The starting design is an antibody Fv set against the probable acetyltransferase HI_0677 from Gammaproteobacteria.

Target sequence: MKLFKAEQWNIEVLLPLFEAYRQAYGQAENPERTLAFLTNRMRFNESLFFIAVDENEKAIGFVQLFPRLSSLQLQRYWQITDIFVLEHAQQTEIYAALISKAKDFVHFTQSNRLVAELAQNQYSMLESEGFKLNPKERLFELSLSC

Starting design: VH: EVQLVESGGGLVKPGGSLKLSCTASGFTFSDYAMSWVRQTPEKRLEWVAFIWSNGKNKYYPDTVKGRFTISRDNAENTLYLQMSSLKSEDTAIYYCARHLAVTISYWGLGTTLTVSS VL: DIQMTQSPSSLSASLGGRVTITCKASQDIDELLAWYQHKPGKGPRLLIHYADDLAPGIPSRFSGSGSGRDYSFSISNLEPEDVATYYCLQFKRTMSFGAGTKLELK

Predicted structure:
């Protein structure tokens, strides 16, 4: 199993895996919109993707990182917005490898903070990788009509 | 079995144009990104074009950008390279190449372009 | 643009011997490197991808290693069929090839 950081020219390889991820979380298949979404993240340097491939170079897992800023602390930190691994005998190892790559990247950027806002069914995996739930974060939402 | 068969090479004068074709068989063509790679008379390999499996995004090195256009017809299992404003340094064997996720996994036998006055 | 400097340009070695070919990248390519074998009249053949992973069906006498900017490819127990030109390819930023190494047997 090998990992690479996606670039604009090769982000298409993520499409089937990202669609599988979306469907696993109840979203309808939409490959055209999904590909446009992924392409724009790369085109505008808005996020980063690390992709795991098997020995046949088939994409089997990914993690997406967004940069975040703390104005009060005057520092950058990183957020895992999405992580997904196909059903696999080594699924736990693939999750660990993706998280390890994300940690190494965060350190490379001279940051020491990595946060995740993921679905509840992923909390056990996050805890096994050393994340701790922060119960003090609160979100106010205003829905704006079009 | 996987086959990639290039055609359309020949002798062209500088400033001329030529279109190469590559017919694919033995696999689901529309699942794979494709490239053109050329081998110069000096035996150097140079990547010259890349296209997504869906045909929507295309990439070129600066040496051919604006002169070469890669395209594909997934219904006909065919890859194309339209070349214009040809120069003597474009003389090469042109290979059709299939990608796995990112690396090139299979190559055709090539078709020869000679650009000579 | 990432330039690949491949050395040596040619090699001559005995059957059963071992050879090593190197590629140096102009910048860190994070192990995103492949090695190809090319014989006249045929398309190139993938031997190694991701710096050290053998492609399916490739004998274990072929090997690769390296990290950062510095990569090596080796053939042990040389056979007559190994007479070819060998190329490295980086795929971190689109693609570029090394200049090639022609291998001959003594």
């Amino acid at each position: 199993m090998k990992l690479f950081k996606a670039e604009q020219w090769n982000i298409e390889v993520l499409l089937p895996l990202f669609e599988a991820y979306r469907q696993a979380y109840g979203q309808a298949e939409n490959p055209e919109r999904t590909l446009a979404f992924l392409t724009n993240r790369m085109r505008f340097n808005e996020s980063l993707f690390f992709i795991a491939v098997d020995e046949n170079e088939k994409a089997i897992g990914f993690v997406q990182l967004f940069p975040r800023l703390s104005s009060l602390q005057l520092q950058r930190y990183w957020q895992i917005t999405d992580i997904f691994v196909l059903e696999h005998a080594q699924q736990t190892e693939i999750y660990a490898a993706l998280i390890s790559k994300a940690k190494d990247f965060v350190h490379f950027t001279q940051s020491n903070r990595l946060v995740a806002e993921l679905a509840q069914n992923q909390y056990s995996m996050l805890e096994s990788e050393g994340f701790k739930l922060n119960p003090k974060e609160r979100l106010f939402e205003l829905s704006l009509s079009c | 079995e996987v086959q990639l068969v290039e055609s359309g090479g020949g002798l062209v004068k500088p400033g001329g144009s030529l279109k190469l074709s590559c017919t694919a068989s033995g696999f689901t063509f529309s699942d794979y990104a494709m490239s053109w790679v050329r081998q110069t008379p000096e035996k150097r390999l140079e990547w010259v074009a890349f296209i997504w499996s869906n045909g929507k995004n295309k990439y070129y090195p600066d040496t051919v950008k604006g002169r070469f256009t890669i395209s594909r017809d997934n219904a006909e299992n065919t890859l194309y390279l339209q070349m214009s404003s040809l120069k003597s340094e474009d003389t090469a064997i042109y290979y059709c190449a299939r990608h796995l996720a990112v690396t090139i996994s299979y190559w055709g036998l090539g078709t020869t372009l000679t650009v000579s006055s | 643009d990432i330039q690949m400097t491949q050395s040596p340009s040619s090699l001559s070695a005995s059957l059963g011997g071992r050879v090593t070919i190197t590629c140096k990248a102009s910048q860190d390519i994070d192990e995103l490197l492949a090695w190809y074998q090319h014989k006249p009249g045929k398309g190139p053949r993938l031997l190694i991808h991701y710096a050290d992973d053998l492609a399916p069906g490739i004998p274990s006498r072929f090997s690769g290693s390296g990290s950062g900017r510095d990569y090596s490819f080796s053939i042990s127990n040389l056979e007559p069929e190994d007479v070819a030109t060998y190329y490295c390819l980086q795929f971190k930023r689109t693609m570029s090839f090394g200049a090639g190494t022609k291998l001959e047997l003594k």

Every structure and outcome here is computed, with binding judged from predicted interfaces and never measured. Residues are numbered sequentially along each chain, not by an antibody scheme. Binder residues carry the label VH or VL.

The Fv sits mainly on the target's N-terminal stretch and the loop around target E57. VH F50, W52, Y59 and V102 gather around target W9, together with VL F91 and T94. CDR-H2 hydrogen-bonds to target E12, while CDR-H3, VL H49 and VL Y50 hold target E57. VL D30 and D52 form salt bridges with target K101 and K2, respectively. Each trial modifies the template, meaning the best design so far, and is compared with it.

## Trial 1

VH A101 in CDR-H3 rests against target V13 and E57. What does the larger side chain of VH A101I do?

Prediction: The variant underperforms in silico and is dropped. Isoleucine reaches the same residues as alanine, although VL E31 gains a salt bridge with target K2. A branched side chain may crowd this spot without finding new surface to cover.

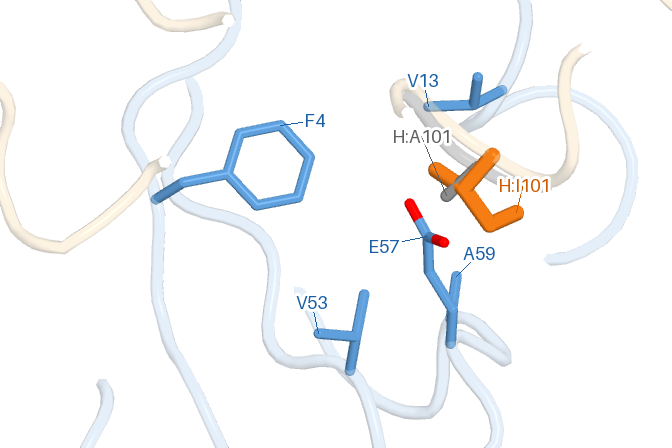
VH A101I near target V13 and E57, with the old side chain in gray, the new one in orange and target residues in blue. Here and below, any dashes link polar atoms that lie close in one sampled model; only those that persist from model to model count as bonds in the text.

## Trial 2

VH F50 touches target W9, VL L32 touches target F4, and VL R93 grazes target E7 and W9. How does VH F50I + VL L32F + VL R93V fare?

Prediction: It underperforms by a wide margin in silico, so the template stays. VH I50 and VL F32 keep their partners, and VL V93 only brushes target W9. However, VH W52 shifts away from target I11, L35 and T39 toward W9, N10 and V13. Reshaping the pocket around target W9 may be costly, but no single change can be blamed.

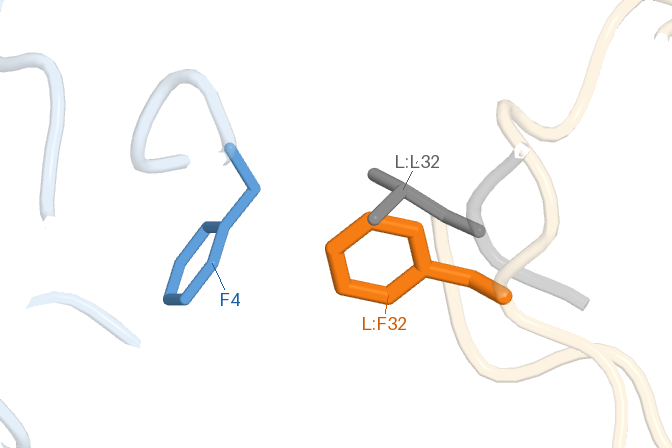
VL L32F beside target F4.

## Trial 3

VH V102 lies against target F4, W9 and N10, with its backbone bonded to E57. VL L32 meets target F4, and VL T94 meets target W9. What follows from VH V102H + VL L32K + VL T94L?

Prediction: This set underperforms in silico and is discarded. VH H102 hydrogen-bonds to target N10 but leaves W9. VL K32 adds bonds to target E7 and the K5 backbone, and VL L94 stays on target W9. The VL D30 salt bridge to target K101 and the VL Y50 hydrogen bond to target E57 disappear. Polar groups may be a poor trade in this greasy patch.

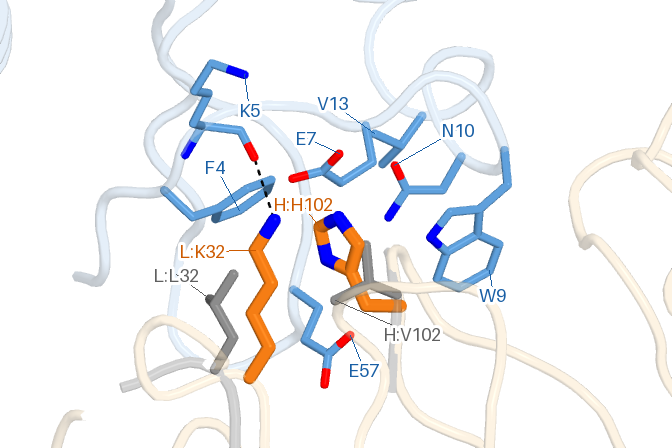
VH V102H and VL L32K among target F4, K5, E7, W9 and N10.

## Trial 4

VL D53 in CDR-L2 leans on target K2. What happens with VL D53Y?

Prediction: The change outperforms the template in silico and is carried forward. Tyrosine spreads across target M1, K2 and E55 and hydrogen-bonds to the M1 backbone. VL E31 pairs with target K2, while VH V102 trades target F4 for V13 and closer contact with E57. The ring probably helps by covering more surface and removing a negative charge near target E55.

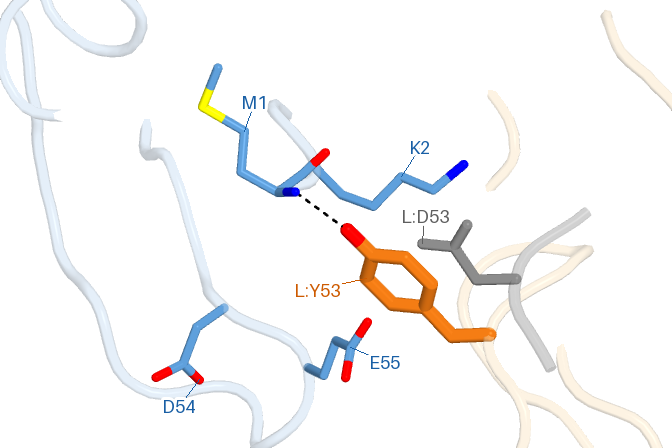
VL D53Y with target M1, K2, D54 and E55.

## Trial 5

In the new template, VL R93 forms a salt bridge with target E7. How does VL R93K, which keeps the charge, compare?

Prediction: The two are about level in silico, and arginine stays. Lysine only skims target E7 and W9, which suggests that the lost salt bridge contributes little.

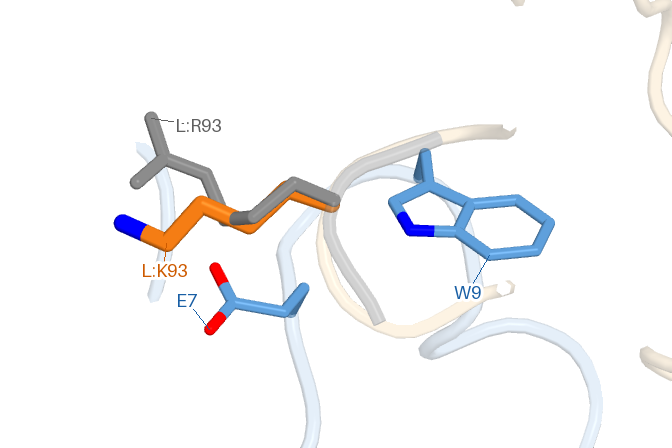
VL R93K near target E7 and W9.

## Trial 6

VH A33 hardly reaches target E12, VH S53 hydrogen-bonds to it through backbone and side chain, and VH A101 touches target V13. What comes of VH A33R + VH S53T + VH A101G?

Prediction: The combination outperforms in silico and becomes the template. VH R33 forms a salt bridge with target E12 and rests on V13. VH T53 keeps serine's bonds and fits more snugly against target E12, while VH G101 bonds through its backbone to target E57. Elsewhere, VH N54 gains a backbone bond to target E12, and VH K56 loses a salt bridge with target E32. A closer fit at both target E12 and E57 is plausible, but the credit cannot be divided.

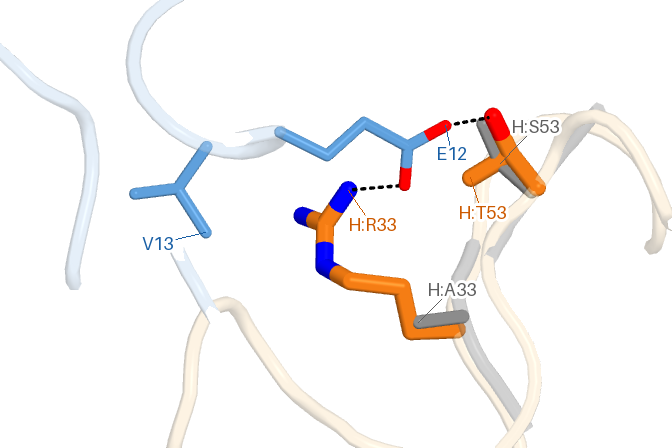
VH S53T and VH A33R beside target E12 and V13.

## Trial 7

VL D30 now makes only faint contact with target L3 and K101. Does the longer acid of VL D30E matter?

Prediction: Performance in silico is essentially unchanged, and the change is not kept. Glutamate reaches target K101 for a salt bridge and hydrogen-bonds to the K5 backbone. Water may compete for these bonds, leaving little net gain.

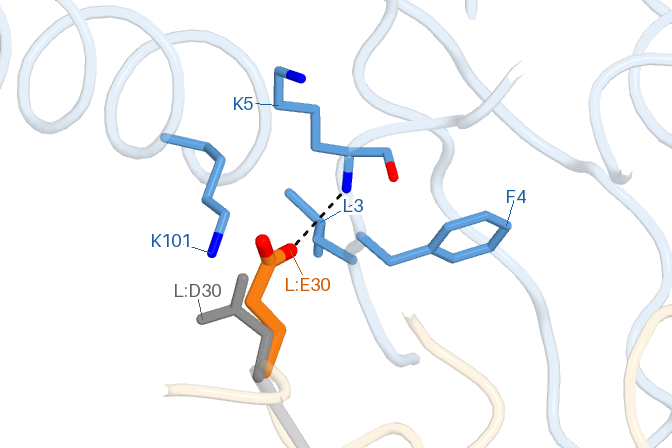
VL D30E with target L3, F4, K5 and K101.

## Trial 8

VH W52 lies against target W9, I11, E12 and L35 and hydrogen-bonds to the W9 backbone. What is the effect of VH W52F?

Prediction: The variant roughly matches the template in silico, and tryptophan remains. Phenylalanine gives up the hydrogen bond and target I11, and VH N54 loses its bond to target E12. An aromatic ring against target W9, E12 and L35 appears to be enough.

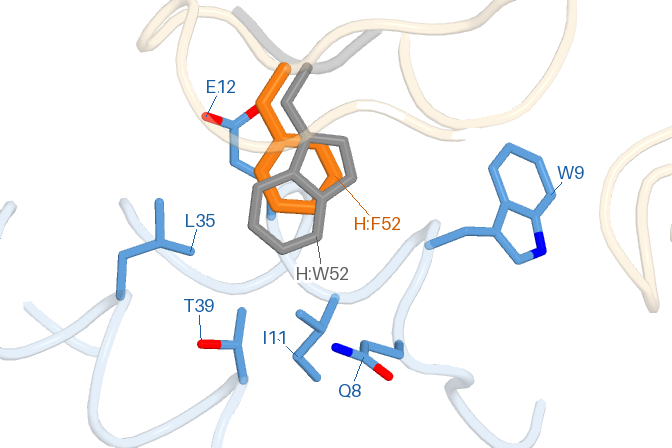
VH W52F among target W9, I11, E12 and L35.

## Trial 9

VH W52 still spans target W9, I11, E12 and L35, and VL D30 still grazes target L3 and K101. How does VH W52F + VL D30E perform?

Prediction: The pair ties with the template in silico and is set aside. VH F52 retains all those neighbors but lacks the hydrogen bond, and the VH N54 bond is lost again. VL E30 reaches target F4, K5 and K101. As with each change alone, the altered contacts seem to count for little.

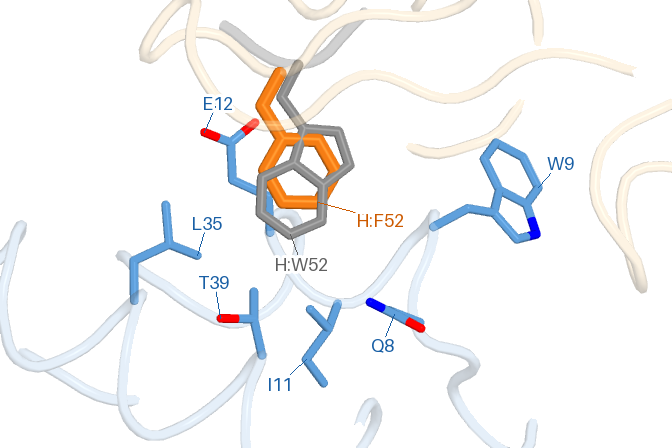
VH W52F, from the paired variant, facing target W9, I11, E12 and L35.

## Trial 10

VH R33 pairs with target E12 and touches V13, and VH W52 bonds to the target W9 backbone. VL Y53 covers target M1, K2 and E55, bonding to M1. Where does VH R33F + VH W52F + VL Y53F land?

Prediction: It underperforms in silico and is not adopted. The rings keep their neighbors but lose the polar bonds, and backbone bonds from VH N54 to target E12 and VH G101 to target E57 also go. Since VH W52F is neutral alone, suspicion falls on the other changes or the combination. A bulky nonpolar ring may sit badly against target E12.

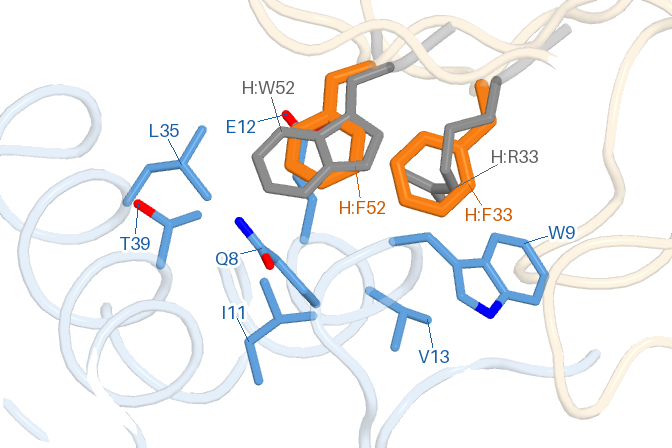
VH W52F and VH R33F around target W9, E12 and V13.

## Trial 11

VH T53 hydrogen-bonds to target E12 through both backbone and hydroxyl. What does VH T53D do?

Prediction: Aspartate underperforms threonine in silico, so threonine stays. The backbone bond survives, but the side-chain bond and the neighboring VH N54 bond are lost. The new carboxylate sits close to that of target E12, making charge repulsion the likely cause.

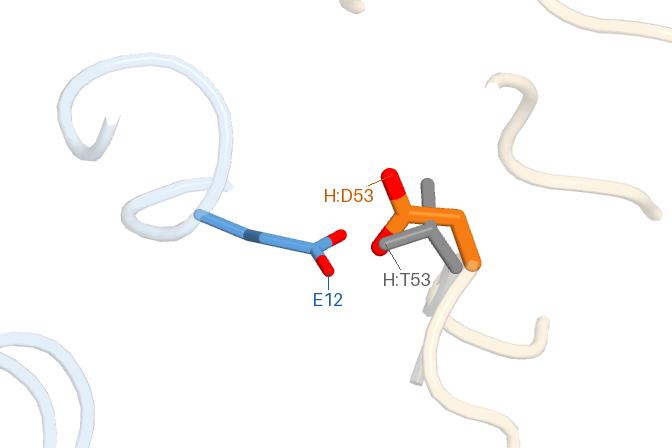
VH T53D next to target E12.

## Trial 12

VH V102 touches target W9 and N10 and bonds to E57 through its backbone, while VL D30 lies just within reach of target L3 and K101. What results from VH V102L + VL D30E?

Prediction: This pair outperforms in silico, and both changes enter the template. Leucine keeps valine's contacts and extends to target F4 and V13. VL E30 engages target F4, K5 and K101, and VL K92 gains contacts with target K5 and E7. Because VL D30E is neutral alone, fuller hydrophobic filling by leucine is the likelier source, though the changes may cooperate.

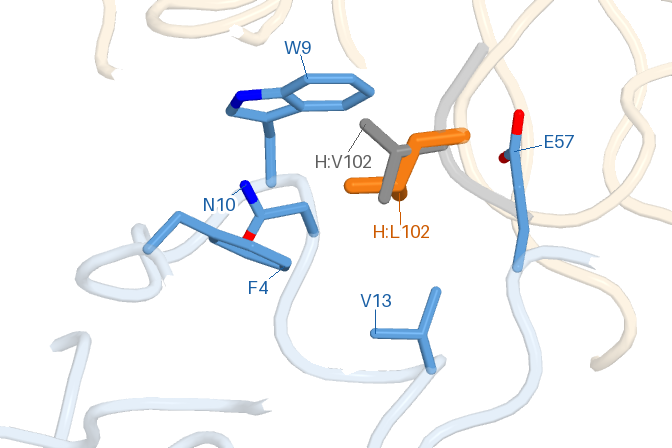
VH V102L among target F4, W9, N10, V13 and E57.

## Trial 13

VH R33 pairs with target E12, VH W52 bonds to the target W9 backbone, and VL E30 engages target F4, K5 and K101. How does VH R33F + VH W52F + VL E30D compare?

Prediction: The variant underperforms in silico, leaving the template intact. Both rings stay in contact without their polar bonds, and VL D30 merely brushes target L3. VH L102 loses target V13, and VL K92 loses its recent gains. VH R33F recurs from trial 10 and is a reasonable suspect, though it is never tested alone.

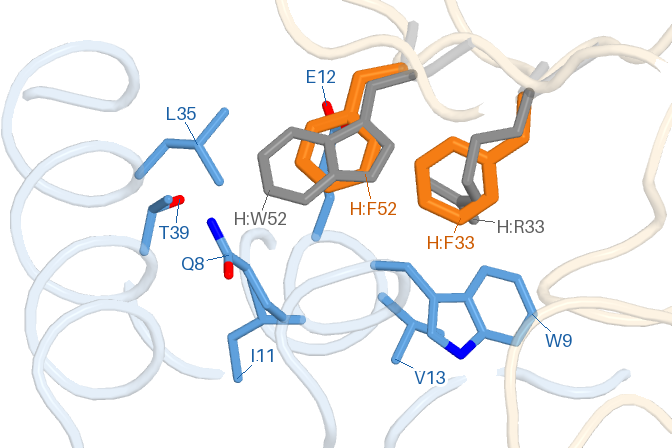
VH W52F and VH R33F with target W9, I11, E12, V13 and L35.

## Trial 14

VH F50 and Y59 flank target W9, and VH L100 rests on target N56 and E57. What about VH F50L + VH Y59K + VH L100F?

Prediction: These changes together underperform in silico and are dropped. Each new side chain keeps its predecessor's partners, but VH W52 loses both its hydrogen bond and its close contact with target W9. As in trial 2, removing aromatic rings may loosen that pocket, although VH L100F could also contribute.

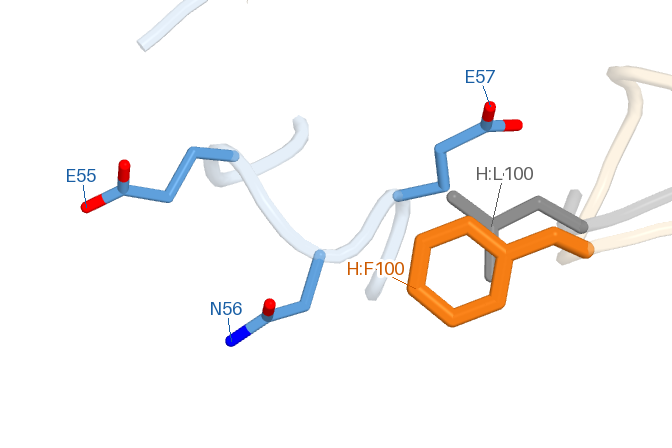
VH L100F beside target E55, N56 and E57.

## Trial 15

VH R33 forms a salt bridge with target E12 and touches V13. What happens when VH R33S shortens it?

Prediction: Little changes in silico, and arginine is retained. Serine scarcely reaches target E12, and VL Y50 loses a backbone bond to target K2. The salt bridge thus seems dispensable. If VH R33F is harmful, its bulky ring is a likelier reason than the missing charge.

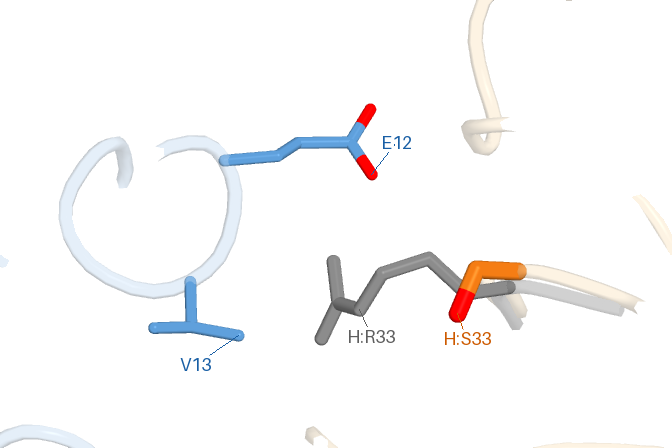
VH R33S near target E12 and V13.

## Trial 16

VL Y53 bonds to the target M1 backbone and lies against K2 and E55, while VL T94 touches target W9. How does VL Y53F + VL T94I fare?

Prediction: It comes out about even in silico and is not kept. VL F53 covers target M1, K2 and E55 without the hydrogen bond, and VL I94 stays on target W9. VL Y50 and K92 lose some contacts. The ring at VL 53 probably matters more than its hydroxyl.

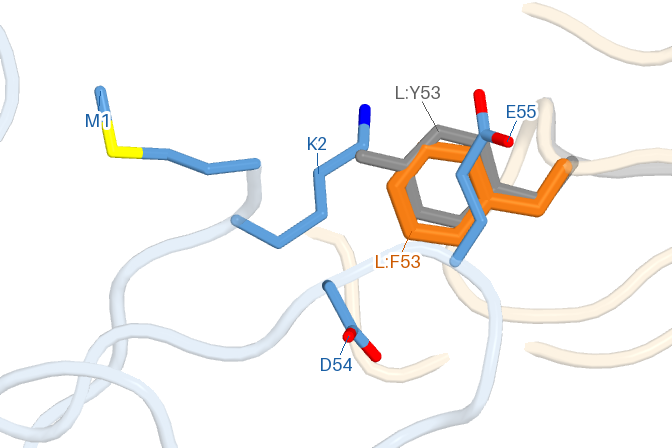
VL Y53F with target M1, K2, D54 and E55.

## Trial 17

VL L32 contacts target F4, and VL R93 forms a salt bridge with target E7. What does VL L32I + VL R93Y bring?

Prediction: There is no clear difference in silico, so the template stands. Isoleucine preserves the hydrophobic contact with target F4, and tyrosine lies against target E7. As in trial 5, that salt bridge looks optional.

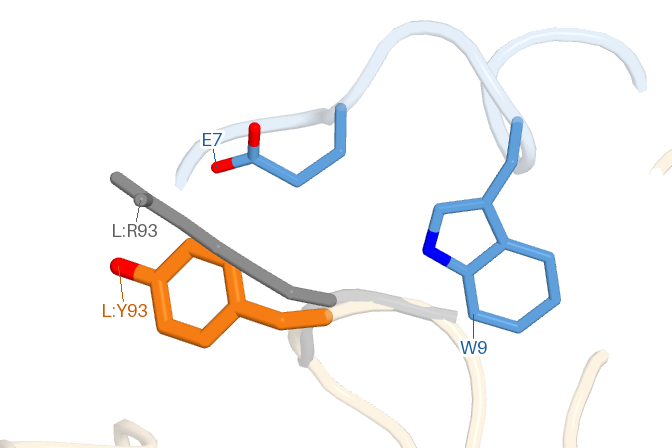
VL R93Y near target E7 and W9.

## What the target wants

The best design is the template from trial 12, carrying VH A33R + VH S53T + VH A101G + VH V102L + VL D30E + VL D53Y. It far outperforms the start in silico, and its interface is predicted with confidence.

Final design: VH: EVQLVESGGGLVKPGGSLKLSCTASGFTFSDYRMSWVRQTPEKRLEWVAFIWTNGKNKYYPDTVKGRFTISRDNAENTLYLQMSSLKSEDTAIYYCARHLGLTISYWGLGTTLTVSS VL: DIQMTQSPSSLSASLGGRVTITCKASQDIEELLAWYQHKPGKGPRLLIHYADYLAPGIPSRFSGSGSGRDYSFSISNLEPEDVATYYCLQFKRTMSFGAGTKLELK

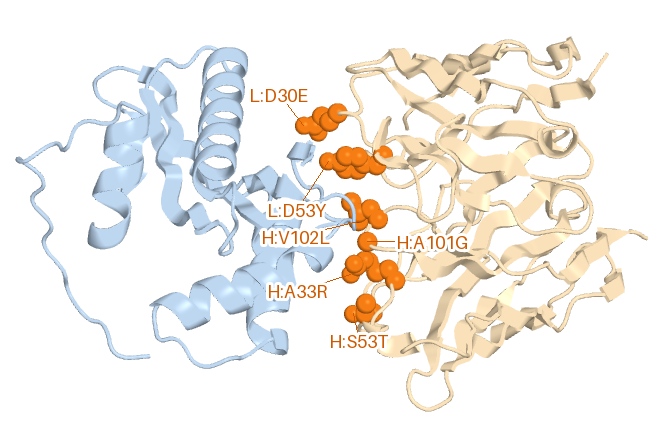
The whole final complex, with the target in pale blue, the binder in pale orange and side chains that differ from the start as orange spheres.

The predictions favor a hydrophobic enclosure for target W9 and F4. That means keeping the aromatics at VH 50 and 59, tryptophan or phenylalanine at VH 52, leucine at VH 102, and leucine or isoleucine at VL 32. At target E12 they favor a small hydroxyl side chain at VH 53, with arginine or serine at VH 33. Target E57 is held by the CDR-H3 backbone, VH T103 and VL H49, and a small residue at VH 101 suits this arrangement. An aromatic ring at VL 53 suits target M1, K2 and E55.

The predictions disfavor an acid at VH 53 and branched bulk at VH 101. On weaker evidence from combined changes, they also disfavor phenylalanine at VH 33, loss of the VH 50 ring, and polar residues at VH 102 and VL 32. The salt bridges from VH 33, VL 30 and VL 93 seem to add little predicted binding on their own.